The target was a DUF3293 domain-containing protein from Burkholderiaceae, with the sequence: MNGLPTPLRPSAETIQAYEQTDYLAEDHPPVCLRIGDSGQQHRAWLARHGATSASILTAWNPFGQELARAENDALQARLQTTILHSNLAWLPARGEDPKGSWQPEPGFCVFDMPPALLDEWLQLFRQNAAVRLDANEGCRLVWHPEIARMLTQPS

The starting design was a 65-residue minibinder, with the sequence: MSRDERRLRRLERRQERIKQRAIRLLESGDTSDENREEIDRLSRRHRAIGRAIRALRRLIRREQR

The site comprised a target helix bearing A77, Q80, T81, L84 and H85, the following loop at N87, and a strand running from W90 to P92. From the binder's first helix, K19 lay against target L84 and hydrogen-bonded to N87, I23 covered target T81, L84 and H85, and L26 met target A77, Q80 and T81. From its second helix, S43 hydrogen-bonded to target Q80 and touched W90, H46 rested on target L84, and R47 lay across target W90 and P92. All structures and binding outcomes were computed predictions, not measurements. Each variant was made by mutating the incumbent, the best binder so far, and was compared with it.

Following L to M at position 26, R to D at 36, S to T at 43 and R to A at 47, predicted binding was greatly reduced. The variant could not be placed reliably on the target. Binder R36 had made no steady contact, but the other three residues had engaged the target's helix or strand. Alanine lacks the long chain with which R47 covered target W90 and P92, a plausible cost, although no mutation was isolated.

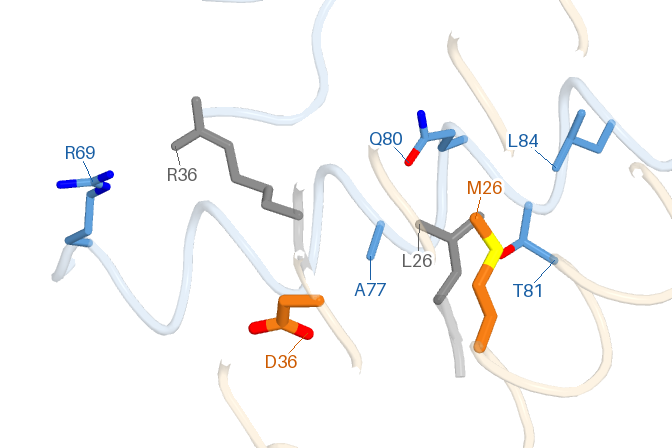
L to M at position 26 and R to D at 36 near target R69, A77, Q80, T81 and L84, with old side chains gray, new ones orange and target residues blue. These views use one predicted model apiece and draw its polar contacts as dashes; the discussion ignores those that don't recur across predictions.

For the variant with Q to N at position 64, modelled binding was about the same. Neither amide, at the far end of the second helix, engaged the target, and the starting design remained the incumbent.

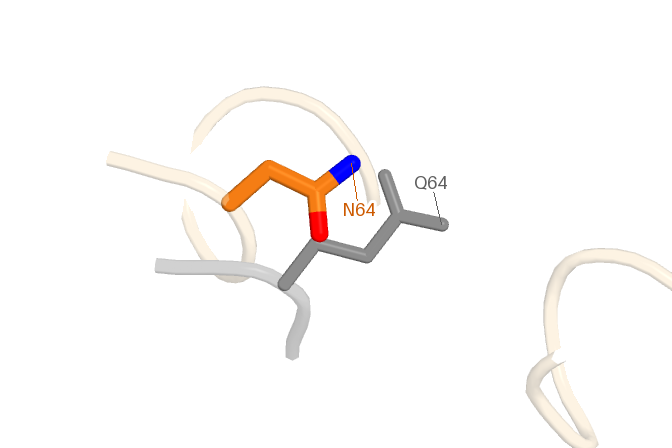
Q to N at position 64, with no target residue close enough to draw.

With Q to F at position 15, H to N at 46, A to R at 55 and R to A at 61, the binder was predicted to hold the target more tightly. On the first helix, F15 grazed target N87, where glutamine had made no steady contact. On the second, N46 gave up the histidine's packing against target L84, while positions 55 and 61 stayed out of the interface. These contacts did not explain the gain. All four mutations were carried forward in the new incumbent.

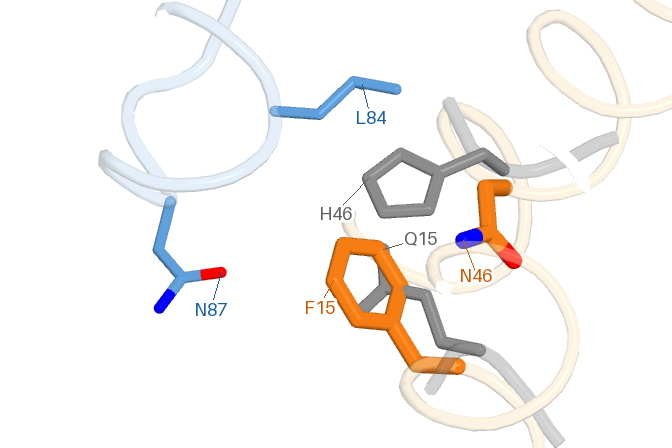
H to N at position 46 and Q to F at 15, with target L84 and N87.

The computed effect of L to Y at position 26 and I to F at 39 was strongly negative. Binder Y26 kept target A77 and T81 but exchanged Q80 for R78. Binder F39 pressed on target Q80, T81 and L84, where isoleucine had only brushed Q80. The binder shifted, and its I23 lost target T81 and L84. The two aromatic rings may have been too bulky here, gaining contacts at the expense of existing packing.

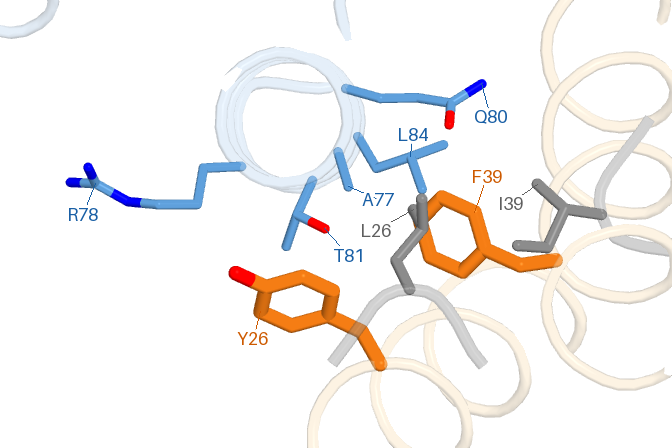
L to Y at position 26 and I to F at 39, with target A77, R78, Q80, T81 and L84.

After E to I at position 27, the binder showed a large loss in predicted affinity. No dependable bound arrangement emerged. Binder E27, on the first helix, had only skimmed target T81, so its contacts did not account for the loss. Glutamate's charge, or its greater tendency to form a helix, may have mattered.

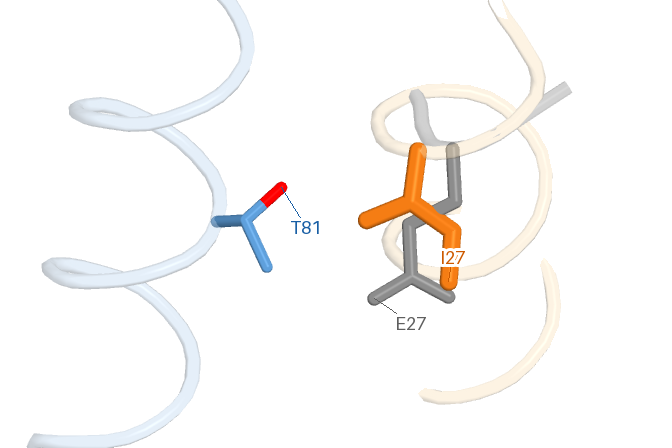
E to I at position 27, overlaid on the incumbent's pose, with target T81.

Adding K to R at position 19, A to G at 22, L to M at 26 and I to V at 39 was predicted to make binding far weaker. The variant's placement was uncertain. Binder K19 and L26 had been central contacts, whereas A22 and I39 had lightly touched target L84 and Q80, respectively. Glycine may have loosened the first helix, and arginine may have fitted poorly beside target N87, but the effects could not be separated.

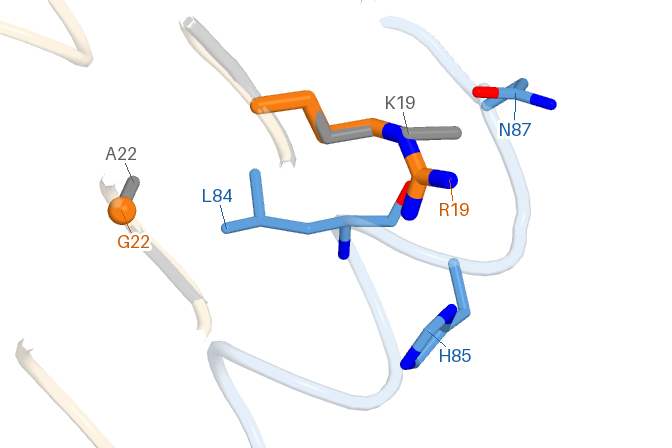
K to R at position 19 and A to G at 22, with target L84, H85 and N87.

Following K to N at position 19 and E to L at 27, modelled binding was reduced. The binder adopted a different pose. Its N19 hydrogen-bonded to target R78 and T82, leaving the lysine's partners L84 and N87, and its L27 moved from the edge of target T81 to L4, P5, P62 and L75. The added leucine may have favored this other hydrophobic patch without making up for the original interface.

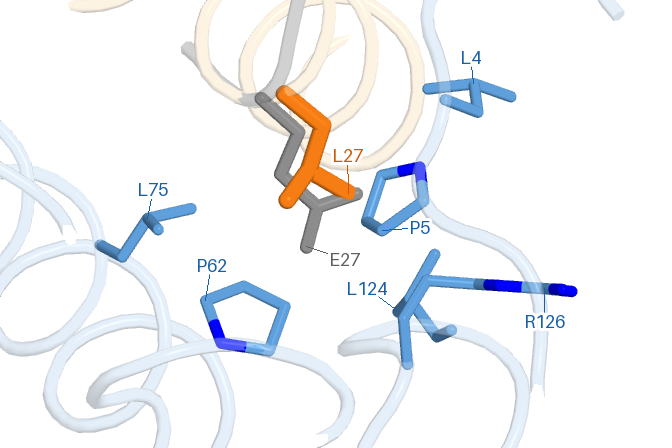
E to L at position 27, with the incumbent overlaid on the variant's pose, near target L4, P5, P62 and L75.

For the variant with K to H at position 19 and R to S at 47, predicted binding was much worse. It had no well-defined position on the target. In the incumbent, K19 had spanned target L84 and N87, and R47 had rested on target L91. Lysine and arginine both offer a long carbon chain for packing and a charged tip, and the shorter replacements probably lacked that reach.

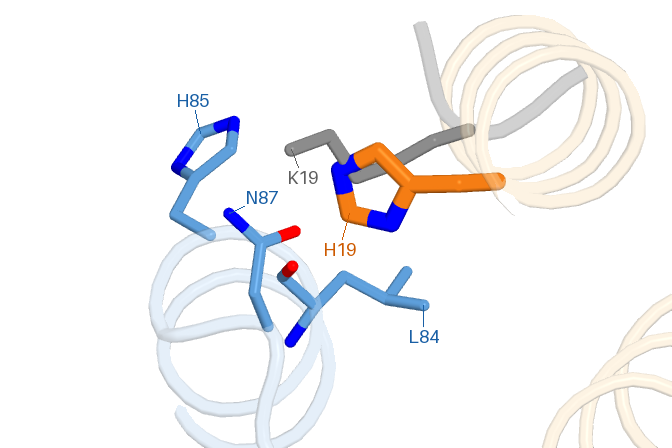
K to H at position 19, with target L84, H85 and N87.

With S to T at position 43, the design was expected to bind more tightly. In the incumbent this second-helix serine had packed only against target W90, whereas threonine reached both L84 and W90. Its extra methyl group apparently filled space between the target's helix and strand. The variant became the incumbent, and the result suggested that the first variant, which shared this mutation, had suffered from its other changes.

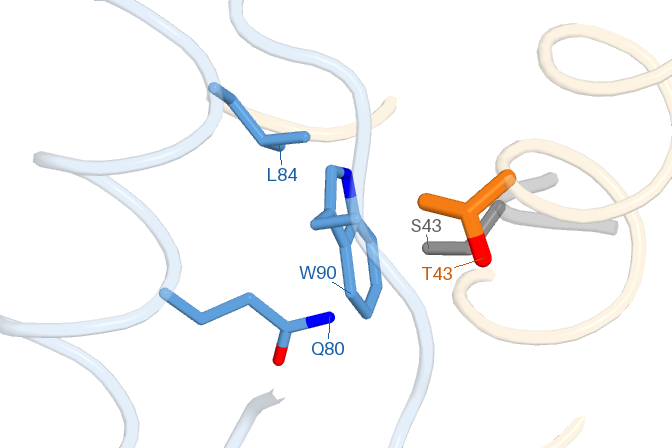
S to T at position 43, with target Q80, L84 and W90.

The modelled effect of L to N at position 26 and T to V at 43 was strongly negative. Binder L26 had packed against target A77 and Q80; asparagine kept A77 and hydrogen-bonded to its backbone and to T81, but lost Q80. Binder V43 retained target W90 and lost L84, despite resembling threonine in shape. Burying an amide costs it its bonds to water, so the new hydrogen bonds may not have repaid the lost packing.

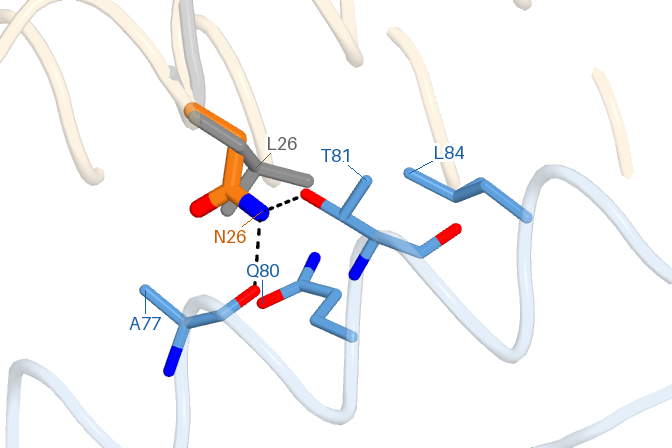
L to N at position 26, with target A77, Q80, T81 and L84.

After F to P at position 15 and K to N at 19, computed affinity fell far below the incumbent's. Binder P15 lost the phenylalanine's faint contact with target N87. Binder N19 still lay on target L84 and hydrogen-bonded to its backbone, but the lysine's bond to N87 was gone. Either that loss or distortion of the first helix by proline, which has no backbone amide hydrogen, could have been responsible.

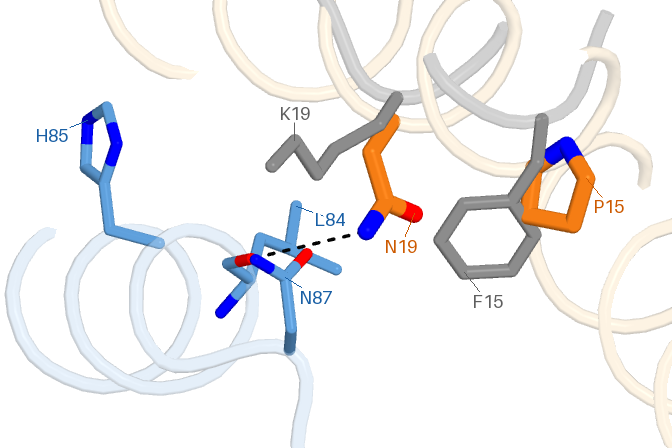
K to N at position 19 and F to P at 15, with target L84, H85 and N87.

Adding L to N at position 26 and E to L at 27 was expected to make binding much weaker. No convincing complex was obtained. The pair put a polar group where leucine had covered target A77 and Q80, and a hydrophobic one at the margin near target T81. Both mutations had already appeared in unfavorable variants, though neither alone.

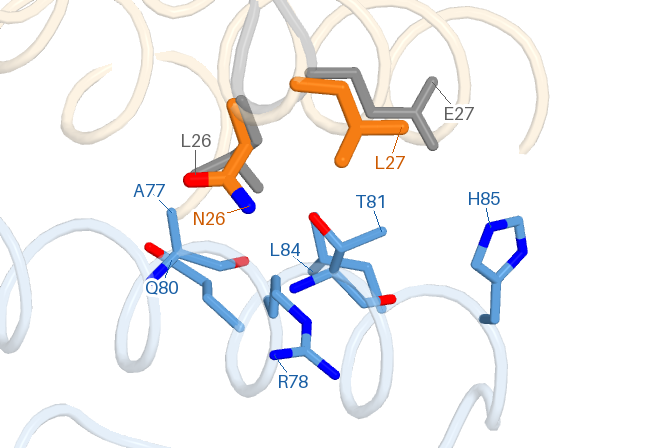
L to N at position 26 and E to L at 27, overlaid on the incumbent's pose, near target A77, R78, Q80 and T81.

Following L to D at position 26, E to L at 27, R to L at 47 and R to F at 54, predicted binding was sharply reduced. The binding mode was unresolved. Aspartate brought a charge to the spot where leucine had packed against the target helix, which was probably costly. The variant also lost E27 and the arginines that had leaned on target L91 and grazed A89, so no single cause could be assigned.

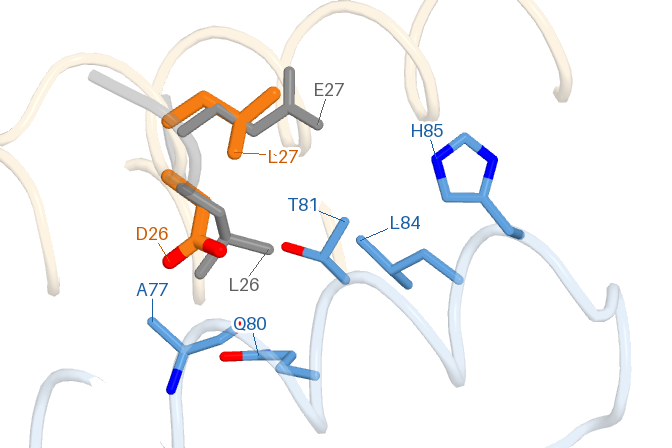
L to D at position 26 and E to L at 27, overlaid on the incumbent's pose, near target A77, Q80 and T81.

For the variant with I to V at position 23, E to R at 27, R to E at 36 and R to Q at 47, computed binding was worse. The binder sat differently, with its R27 and E36 forming salt bridges to target E120 and R78, respectively. Binder position 47 moved from target L91 to L84, and V23 kept none of the isoleucine's contacts with target T81, L84 and H85. The reversed charges may have stabilized a less well-packed arrangement.

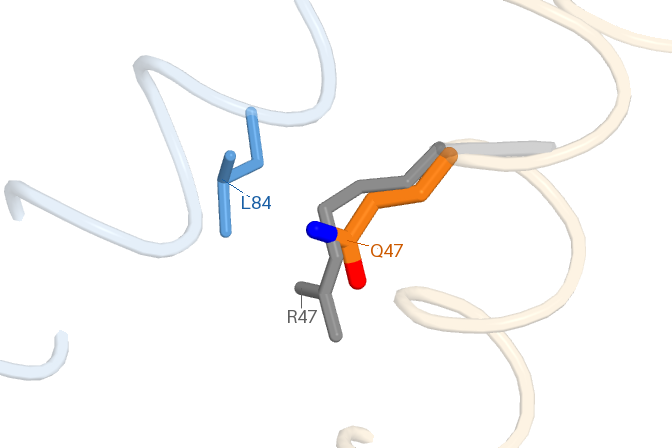
R to Q at position 47, with the incumbent overlaid on the variant's pose, beside target L84.

With L to V at position 8, the design was predicted to bind much like the incumbent. Neither side chain, early in the first helix, made a lasting contact with the target, and the mutation was not kept.

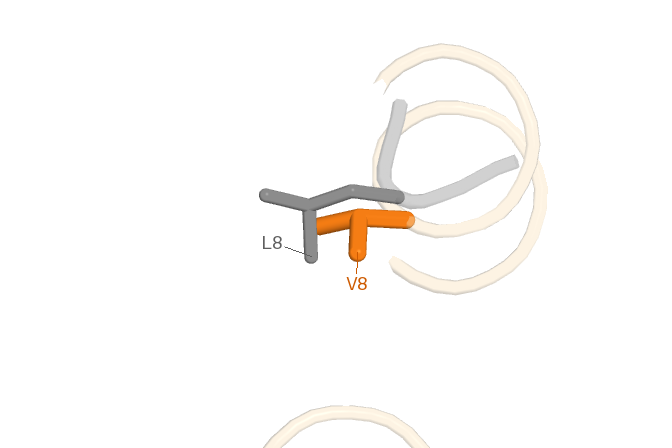
L to V at position 8, with no target residue close enough to draw.

The predicted effect of T to P at position 31 and G to H at 50 was positive. Where glycine had made no steady contact, binder H50 hydrogen-bonded to the backbone of target N87 and packed against A89. One turn along the second helix, R54 gained hydrogen bonds to the backbone of target H49 and G50. Position 31, in the binder's loop, stayed out of the interface. The contacts pointed to the histidine, although proline might have helped by stiffening the loop. Both mutations passed into the new incumbent.

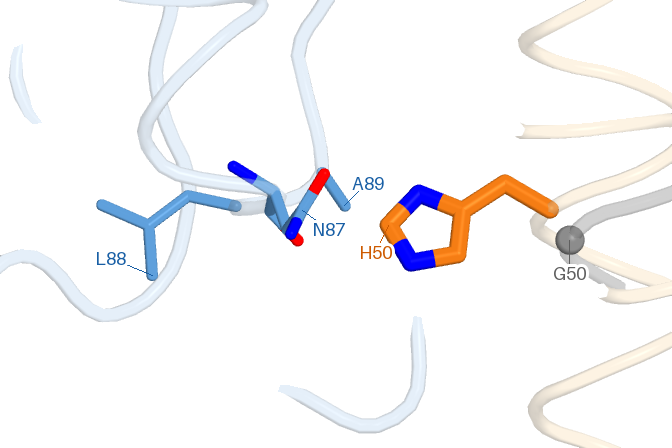
G to H at position 50, with target N87, L88 and A89.

After E to D at position 27 and I to T at 39, the binder showed a large loss in expected affinity. It could not be positioned with confidence. The original residues had made only glancing contacts, with target T81 and Q80 respectively, which left the loss unexplained. Aspartate kept the charge but favors helices less, and threonine may have weakened packing between the binder's helices.

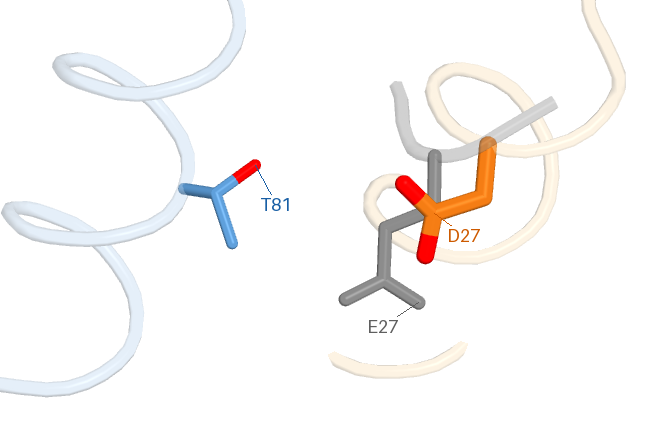
E to D at position 27, overlaid on the incumbent's pose, with target T81.

Adding R to Q at position 21 made essentially no difference to modelled binding. This first-helix position had no steady target partner with either residue, and the incumbent was retained.

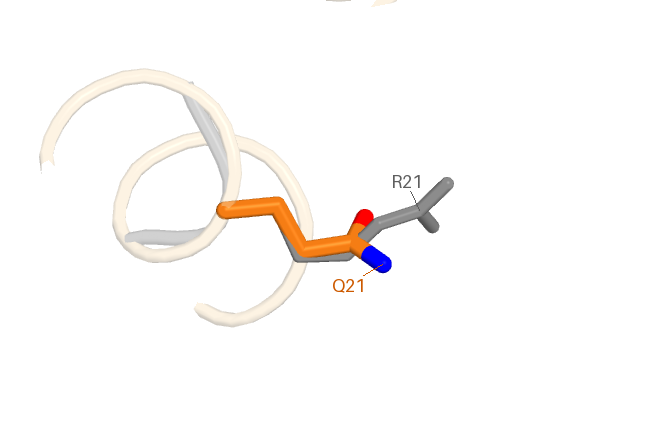
R to Q at position 21, with no target residue close enough to draw.

The best design overall combined Q to F at position 15, T to P at 31, S to T at 43, H to N at 46, G to H at 50, A to R at 55 and R to A at 61. It was predicted to bind far better than the starting design, through a confidently modelled interface. Its sequence was: MSRDERRLRRLERRFERIKQRAIRLLESGDPSDENREEIDRLTRRNRAIHRAIRRLRRLIAREQR

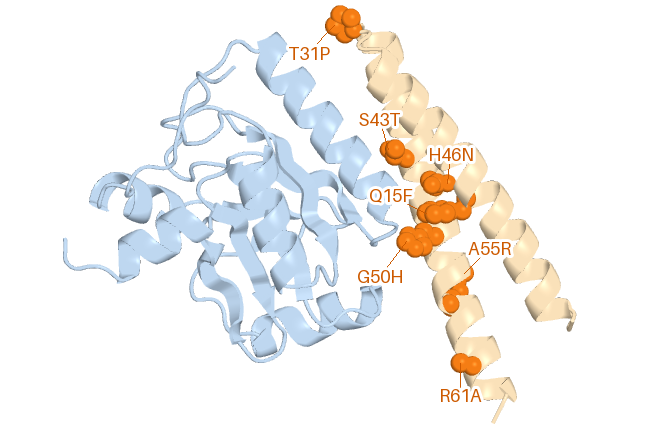
The whole final complex, with the target pale blue, the binder pale orange and side chains that differ from the start as orange spheres.

Taken together, the predictions favored a binder that covered the target helix around L84 with aliphatic groups and offered hydrogen bonds to the adjoining loop. On the binder's first helix, this meant lysine at 19 to reach target L84 and N87, isoleucine at 23 against T81, L84 and H85, and leucine at 26 against A77, Q80 and T81. On the second, it meant threonine at 43 to bridge target L84 and W90, a long arginine at 47 over W90 and P92, and histidine at 50 and arginine at 54 to bond to the target's backbone. Of these, only threonine was shown to help on its own.

The predictions also favored keeping glutamate at binder position 27 despite its marginal contact, and were indifferent to the mutations tried at 8, 21 and 64. They disfavored variants with aromatic bulk at 26 and 39, polar or charged residues at 26, shorter side chains at 19, 23 or 47, or proline or glycine in the first helix, although that evidence came from combined mutations. New contacts that came with a displaced binder never improved predicted binding.